A minibinder against a DUF501 domain-containing protein from Jonquetella

The binder covered a short helix of the target, together with a neighbouring loop and a nearby arginine. The target was a DUF501 domain-containing protein from Jonquetella, possibly one domain of it, and the binder was a 64-residue miniprotein. All structures and binding effects here were computed, and none was measured.

Target sequence: MRGPFLGGRSVGSACRRIVEGQMASRRFNERALIGVGSYCSWGYPQVIVCRPLVGARPFPTSFWLTCPWLVKQCGCLESAGGVGQLEAFLADRGAQWRDYQRRYAAFRLSLLLPHQEAFLRRFCRPLWISIAKRGVGGLRTTELPSVKCLHLQVGAWLGMGEHPAQSWLSDSIGPIDCPDRACSRFEENVF

Starting binder: DEEVLLEDAKEFVKAFKEIIKKMKKHGISKEEIKKFKEEFVKFLKKHGLSDKLIKDVKKILKKL

Predicted starting complex, target first:
Amino acid sequence: MRGPFLGGRSVGSACRRIVEGQMASRRFNERALIGVGSYCSWGYPQVIVCRPLVGARPFPTSFWLTCPWLVKQCGCLESAGGVGQLEAFLADRGAQWRDYQRRYAAFRLSLLLPHQEAFLRRFCRPLWISIAKRGVGGLRTTELPSVKCLHLQVGAWLGMGEHPAQSWLSDSIGPIDCPDRACSRFEENVF
Amino acid sequence: DEEVLLEDAKEFVKAFKEIIKKMKKHGISKEEIKKFKEEFVKFLKKHGLSDKLIKDVKKILKKL
Repeated sequence: MRGPFLGGRSVGSACRRIVEGQMASRRFNERALIGVGSYCSWGYPQVIVCRPLVGARPFPTSFWLTCPWLVKQCGCLESAGGVGQLEAFLADRGAQWRDYQRRYAAFRLSLLLPHQEAFLRRFCRPLWISIAKRGVGGLRTTELPSVKCLHLQVGAWLGMGEHPAQSWLSDSIGPIDCPDRACSRFEENVF
Repeated sequence: DEEVLLEDAKEFVKAFKEIIKKMKKHGISKEEIKKFKEEFVKFLKKHGLSDKLIKDVKKILKKL
């Protein structure tokens, strides 16, 4: 598992095609894609790294979960009450959670190009504050942990290489790789 | 990456137009709006937009 994406590297066309297939049922702006944050054991993207600003539109989720297996597992856990369970797990880890929010936001800021940062700071102050301050939860730094969805948390866990609730996430998710190499269906094998 | 910067500039102009519309609705003076437009043009020049594209942006801003 790789640590945080630290620099801009072009994503190859084969990788882009796989991600396009993984994201086909969702509204996703391909211009947001700047890297892969985690690969599964089969070699397919699990988590992608996204620009915090695409044009002038914010994209505050730096790590998007794209593995269909993991998306499905997150959905199942949410249906079984997983959001509330994770919030309960984090309730006595407030300091670690607040620190994680700051580190996630700092990572997101590091992905801004200089002209993007200058534009936001000078001409779009509310958007600048949103990008600079928000983490992976519906959280101000002084509030108790609040989790929007497990997809965001698993994406952050695998993309950042750590999470204050990673033991709970690992135990609850179980295997992080699909059993059947499912993403091979997104490879070109006819055309 | 020049292609990414060019697309950003187009989106920045679109966003800036909406900001100007809001400033007018809130009664911001014509002088303040003019200075803000000039600041935006300087920003685009500083970050590498060509003189030809700057002329196009100035035409767009004049219509606001």

The target helix presented His115, Gln116, Ala118, Phe119, Arg122 and Phe123. The loop carried Gly55 and Ala56, and Arg31 sat on a separate helix. The binder's first helix ran from Arg31 past the loop to Phe123, while its second lay along the target helix.

The first candidate changed binder Glu7 to Asp and Phe36 to Val, after which the binder was predicted to bind more loosely. Glu7, on the first helix, had formed a salt bridge with target Arg31, and Phe36, on the second, had rested against target Phe123. The variant could not be placed with confidence. Both side chains became shorter and may have fallen short of their partners.

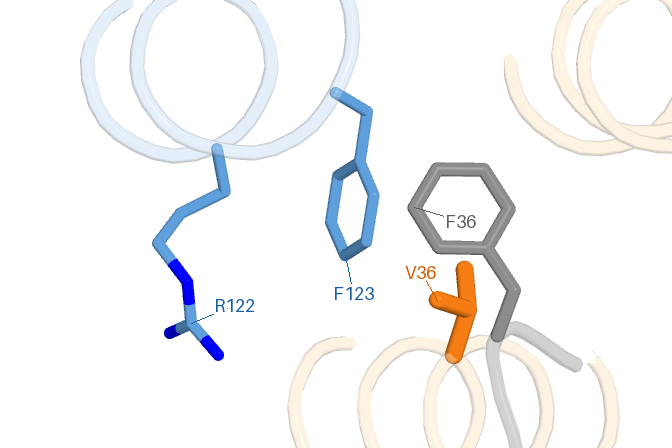
Phe36 to Val beside target Arg122 and Phe123, with the old side chain in gray, the new one in orange and target residues in blue. Only one of the repeated predictions is pictured each time, with dashes for its possible hydrogen bonds; the discussion ignores those that don't recur across predictions.

The next candidate changed Glu11 to Gln and Phe12 to Asn, which sharply reduced predicted binding relative to the starting design. Glu11 had lain against target Gly55 and Ala56, and Phe12 against Gly55, His115, Gln116 and Phe119. No reliable arrangement emerged. A small polar amide probably suited the ring's sheltered site poorly, although the lost charge at position 11 may also have mattered.

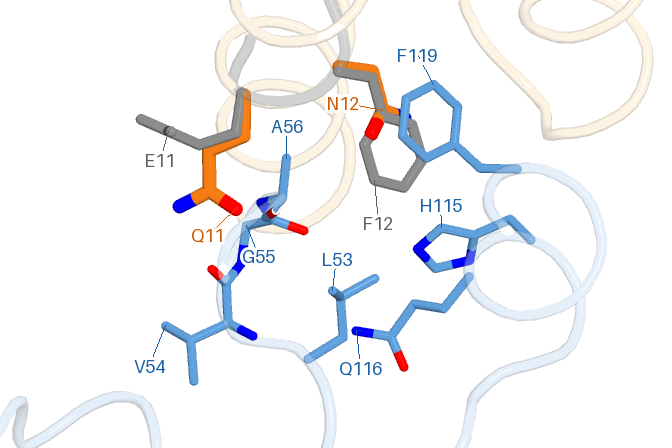
Phe12 to Asn and Glu11 to Gln, laid onto the earlier design's pose, near target Gly55, Ala56, His115 and Phe119.

Changing Leu5 to Ile and Glu39 to Lys seemed to leave predicted affinity where it was. Ile5 met target His115 as leucine had. Lys39 kept the contact with target Phe123 but lost the salt bridge to Arg122, and binder Lys46 now sat near that like-charged arginine. The bridge was apparently dispensable in this setting. Neither substitution was carried forward.

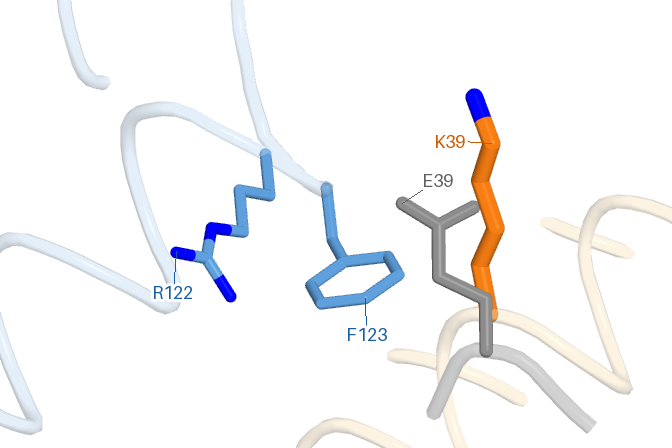
Glu39 to Lys beside target Arg122 and Phe123.

With Phe16 to Ser and Glu39 to Asp, modelled binding was impaired. Both original residues had touched target Phe123, and Glu39 had also paired with Arg122. The variant's position on the target was uncertain. Since aspartate preserved the charge, the likelier cost was serine, which offered little nonpolar surface to an aromatic ring.

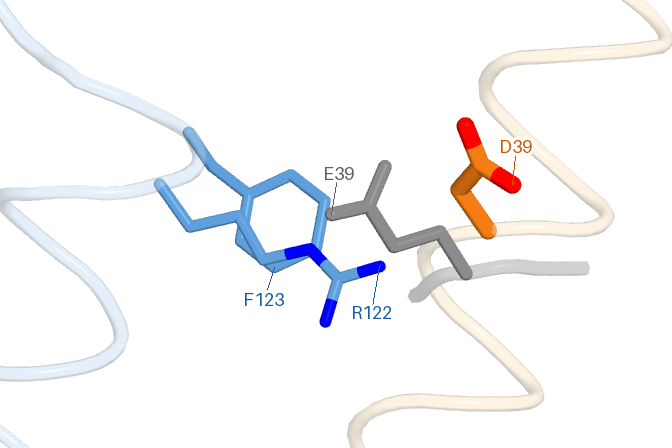
Glu39 to Asp beside target Arg122 and Phe123.

A candidate combining Glu7 to Val, Asp8 to Gln, Phe36 to Gln and Glu39 to Phe was predicted to be a far worse binder. It removed the acids that had paired with target Arg31 and Arg122, replaced the aspartate hydrogen-bonded to His115, and took a ring away from Phe123. With no dependable model of the complex, the loss could not be assigned to any one substitution.

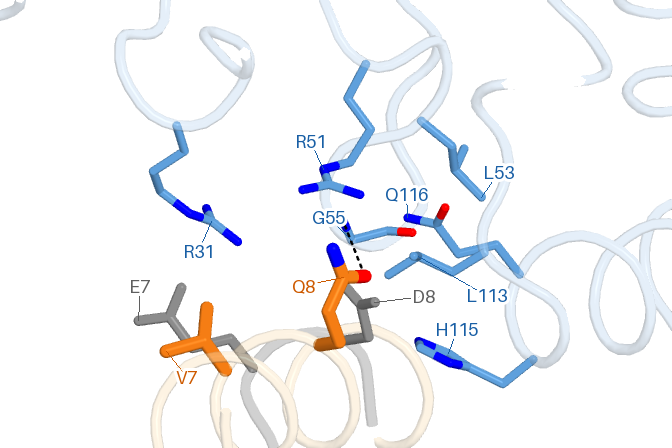
Asp8 to Gln and Glu7 to Val near target Arg31, Gly55, His115 and Gln116.

The variant with Glu2 to Leu and Phe12 to Met was predicted to bind better, and became the best design so far. Position 2 had no lasting target contact in either form. Met12 kept the ring's contacts with target His115 and Phe119 but gave up Gly55 and Gln116. Binder Val4 gained Leu113 and His115, Asp8 shifted its packing from His115 to Gly55, and Glu11 lost its packing against Ala56. Flexible, nonpolar methionine may have let the first helix settle more closely, though it was not tested alone.

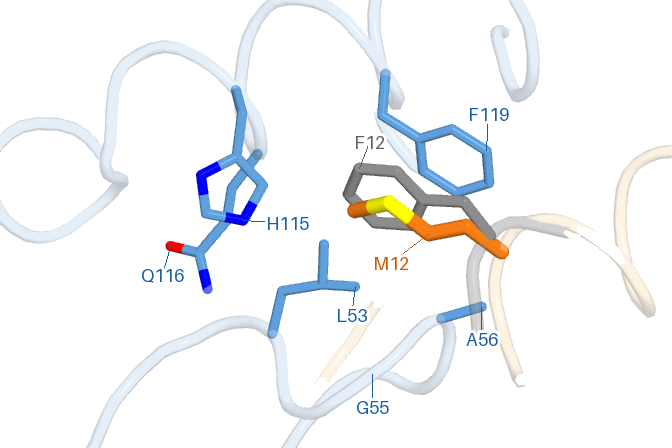
Phe12 to Met among target Gly55, His115, Gln116 and Phe119.

After Asp1 to Arg and Phe40 to Met, the binder was expected to bind much more loosely than the best design so far. Asp1, at the chain's tip, had only grazed target Leu113 and His115, whereas Phe40, on the second helix, had pressed against Phe119 and Phe123. No trustworthy placement was found. Those target rings may have needed a broad, rigid partner, and an added positive charge may also have been unwelcome on this arginine-rich surface.

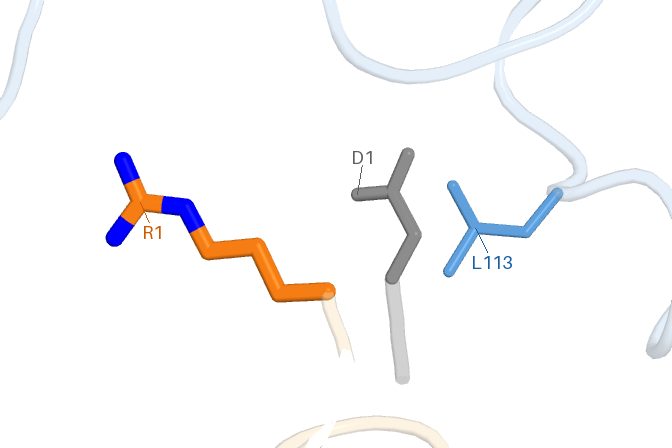
Asp1 to Arg near target Leu113.

Changing Phe16 to Ser and His47 to Asp greatly reduced predicted binding. Phe16 had touched target Phe123, and His47 had lain against Pro114 and His115, at the other end of the target helix. The complex could not be modelled confidently. Small polar groups probably covered both spots poorly. Ser16 had now appeared in two setbacks, though never by itself.

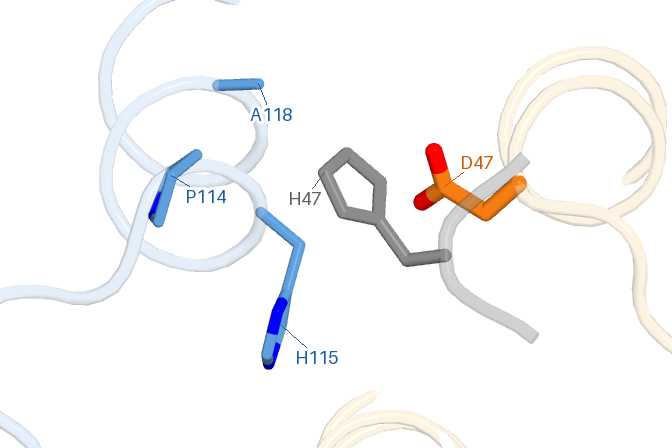
His47 to Asp beside target Pro114, His115 and Ala118.

It seemed that Glu7 to Met and Phe43 to Tyr left predicted affinity lower. Met7 leaned on target Arg31 but could not form the salt bridge. Tyr43 kept the contacts with His115, Ala118, Phe119 and Phe123 and added a hydrogen bond to the His115 backbone, while binder Met12 lost touch with His115. The new bond evidently did not offset the other changes, perhaps because a hydroxyl must shed water to enter such a site.

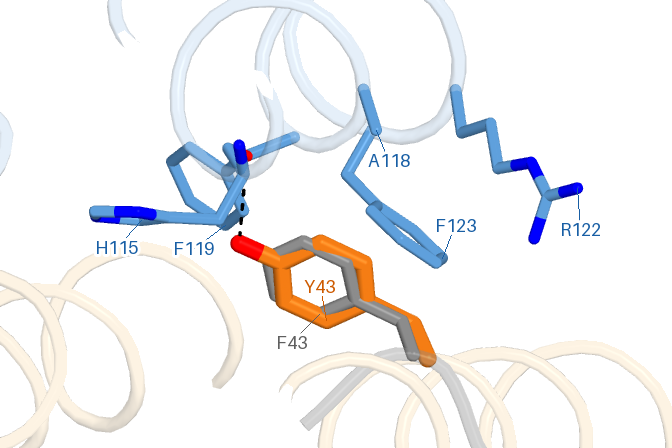
Phe43 to Tyr among target His115, Ala118, Phe119 and Phe123.

Under Leu5 to Met and Phe43 to Leu, computed binding was preserved. Met5 still met target His115. Leu43 no longer reached His115 but kept Ala118, Phe119 and Phe123. Elsewhere, binder Asp8 gained a hydrogen bond to Gln116, and Phe36 came against Arg122. Position 43 thus did not appear to need a ring, but with no gain the best design so far stayed unchanged.

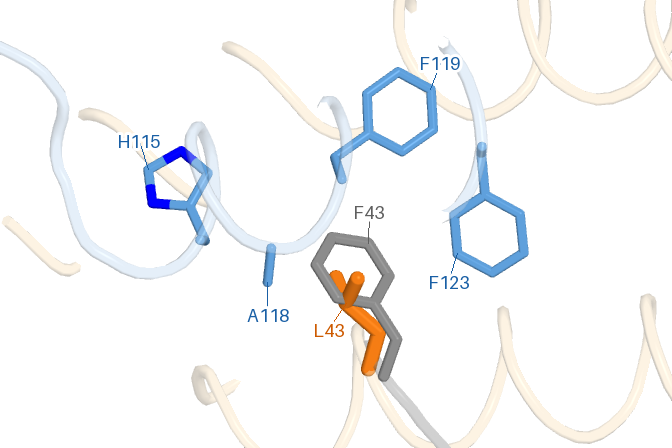
Phe43 to Leu among target His115, Ala118, Phe119 and Phe123.

The candidate pairing Glu7 to Gln with Phe43 to Leu was predicted to be a better binder, and both substitutions were carried forward. Gln7 only brushed target Arg31, without the salt bridge. Leu43 again covered Ala118, Phe119 and Phe123, and Phe36 again reached Arg122. Hydrogen bonds from binder Asp8 to His115 and from Glu11 to the Ala56 backbone were lost. The contacts did not explain the gain. Comparison with the previous candidate pointed to Gln7 or the retained Leu5, and showed that position 7 could do without a charge.

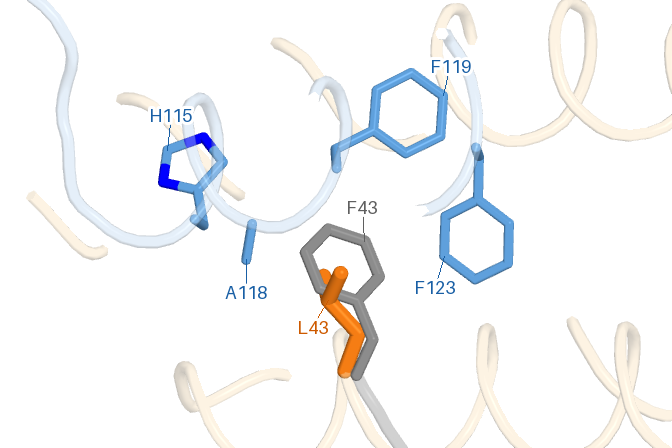
Phe43 to Leu with target His115, Ala118, Phe119 and Phe123 around it.

The variant with Phe16 to Val, Phe36 to Thr, Glu38 to Asp and Glu39 to Asp was predicted to bind better, and became the best design so far. Val16 and Thr36 both kept contact with target Phe123, and Thr36 hydrogen-bonded to Arg122, where the ring had only rested. Asp39 left Phe123 but lay against Arg122 and kept the salt bridge. Position 38 stayed clear of the target, while binder Asp8 gained hydrogen bonds to His115 and Gln116.

No single substitution could take the credit. Threonine plausibly suited this border, offering a methyl to the ring and a hydroxyl to the arginine, which the earlier Val36 could not do. Asp39's presence here also strengthened the suspicion that Ser16 had caused their earlier joint loss.

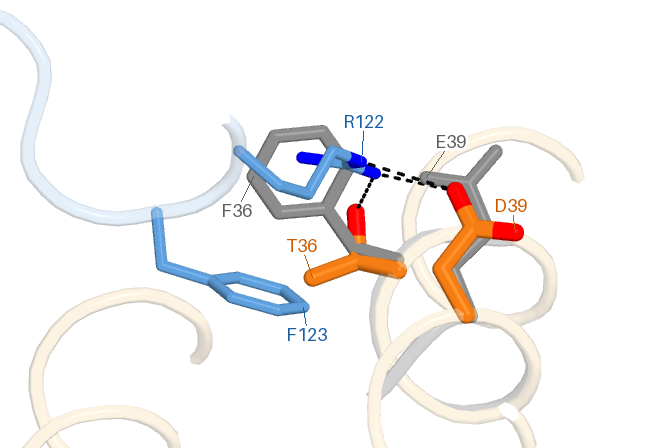
Phe36 to Thr and Glu39 to Asp beside target Arg122 and Phe123.

After Leu5 to Asn and Asp8 to Thr, the binder was predicted to bind far more loosely. Leu5 had covered target His115. Asp8 had by now become a hub, forming a salt bridge with Arg31, nestling against Gly55, and hydrogen-bonding to the Gly55 backbone, His115 and Gln116. The variant found no convincing position. Neutral threonine probably could not sustain that network, and asparagine also removed nonpolar cover from His115.

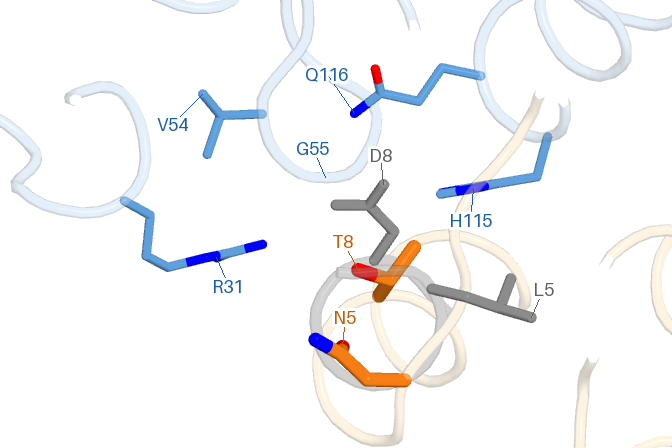
Asp8 to Thr and Leu5 to Asn, laid onto the earlier design's pose, near target Arg31, Gly55, His115 and Gln116.

Changing Glu3 to Gln and Asp8 to Ile cut predicted binding severely. Glu3 had made no persistent target contact, which left position 8 as the likelier cause. The modelled placement was unreliable, but isoleucine's side chain could neither pair with target Arg31 nor accept hydrogen bonds, and would have put a bulky hydrocarbon among polar groups.

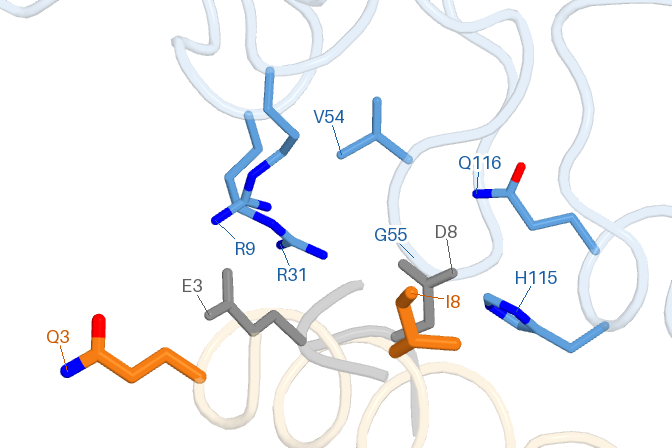
Asp8 to Ile and Glu3 to Gln, laid onto the earlier design's pose, near target Arg31, Gly55, His115 and Gln116.

Changing Val4 to Ile and Met23 to Glu appeared to leave computed affinity about the same. Val4 had touched target Arg51, Leu113 and His115, whereas Ile4 kept only Leu113. Position 23 stayed off the interface. This edge of the site seemed tolerant of a slightly larger side chain, and neither substitution was kept.

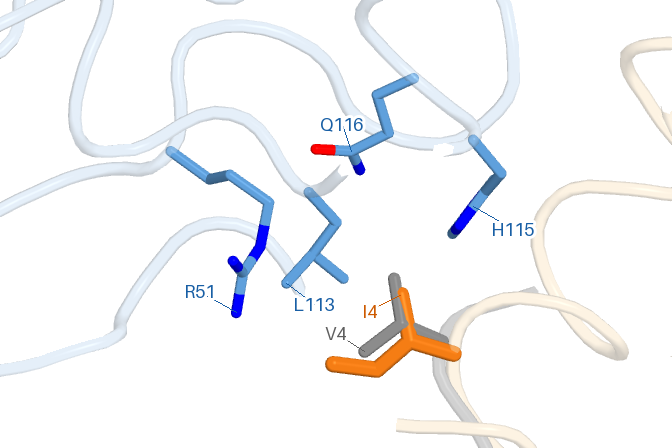
Val4 to Ile near target Arg51, Leu113, His115 and Gln116.

With Leu5 to Lys, Gln7 to Ala, Leu43 to Ile and His47 to Tyr, predicted binding was badly impaired. Lys5 still met target His115, but brought a positive charge. Ala7 hardly reached Arg31, losing a backbone hydrogen bond modelled for Gln7. Ile43 kept Ala118 and Phe123 but lost Phe119, perhaps because it branches closer to the backbone. Tyr47 added Ala118 to its contacts with Pro114 and His115, while binder Val4 lost Arg51 and His115. Any of these changes could have contributed.

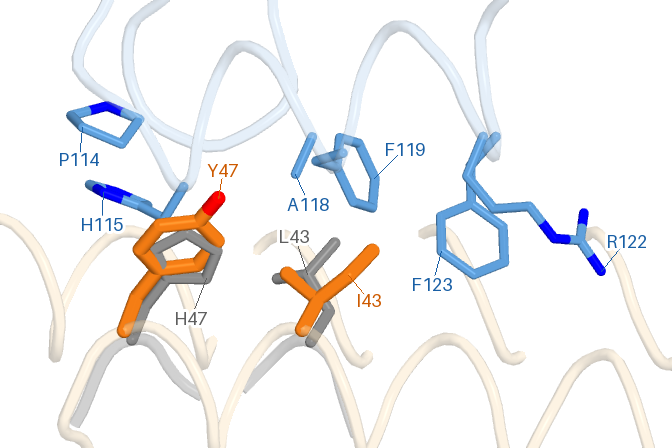
Leu43 to Ile and His47 to Tyr along target Pro114, His115, Ala118, Phe119 and Phe123.

The best design overall carried Glu2 to Leu, Glu7 to Gln, Phe12 to Met, Phe16 to Val, Phe36 to Thr, Glu38 to Asp, Glu39 to Asp and Phe43 to Leu. It was predicted to bind far better than the starting design, with a confidently modelled interface.

Final binder: DLEVLLQDAKEMVKAVKEIIKKMKKHGISKEEIKKTKDDFVKLLKKHGLSDKLIKDVKKILKKL

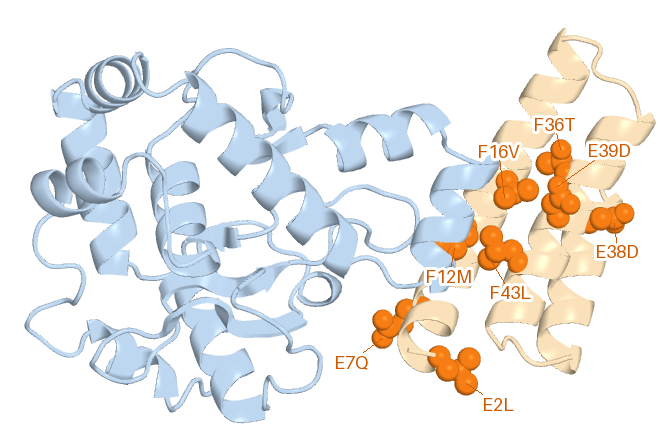
The final complex, with the target in pale blue, the binder in pale orange and side chains that differ from the start as orange spheres.

The predictions favored a nonpolar cover over target Phe119 and Phe123, supplied by binder Met12, Val16, Ile19, Phe40 and Leu43. Medium-sized side chains served at 12, 16 and 43, while the ring at 40 was retained. Around target His115 they favored nonpolar residues at binder positions 4 and 5, with His47 alongside.

At the polar end they favored Asp8 among target Arg31, Gly55, His115 and Gln116, supported by Glu11, which paired with Arg31 and bonded to the Ala56 backbone, and by a neutral Gln7. Thr36 and Asp39 suited target Arg122, although that salt bridge looked optional. Since substitutions always came in groups, the warnings were inferences: avoid replacing Asp8 or Phe40, and avoid small polar or charged side chains at 5, 12, 16 and 47.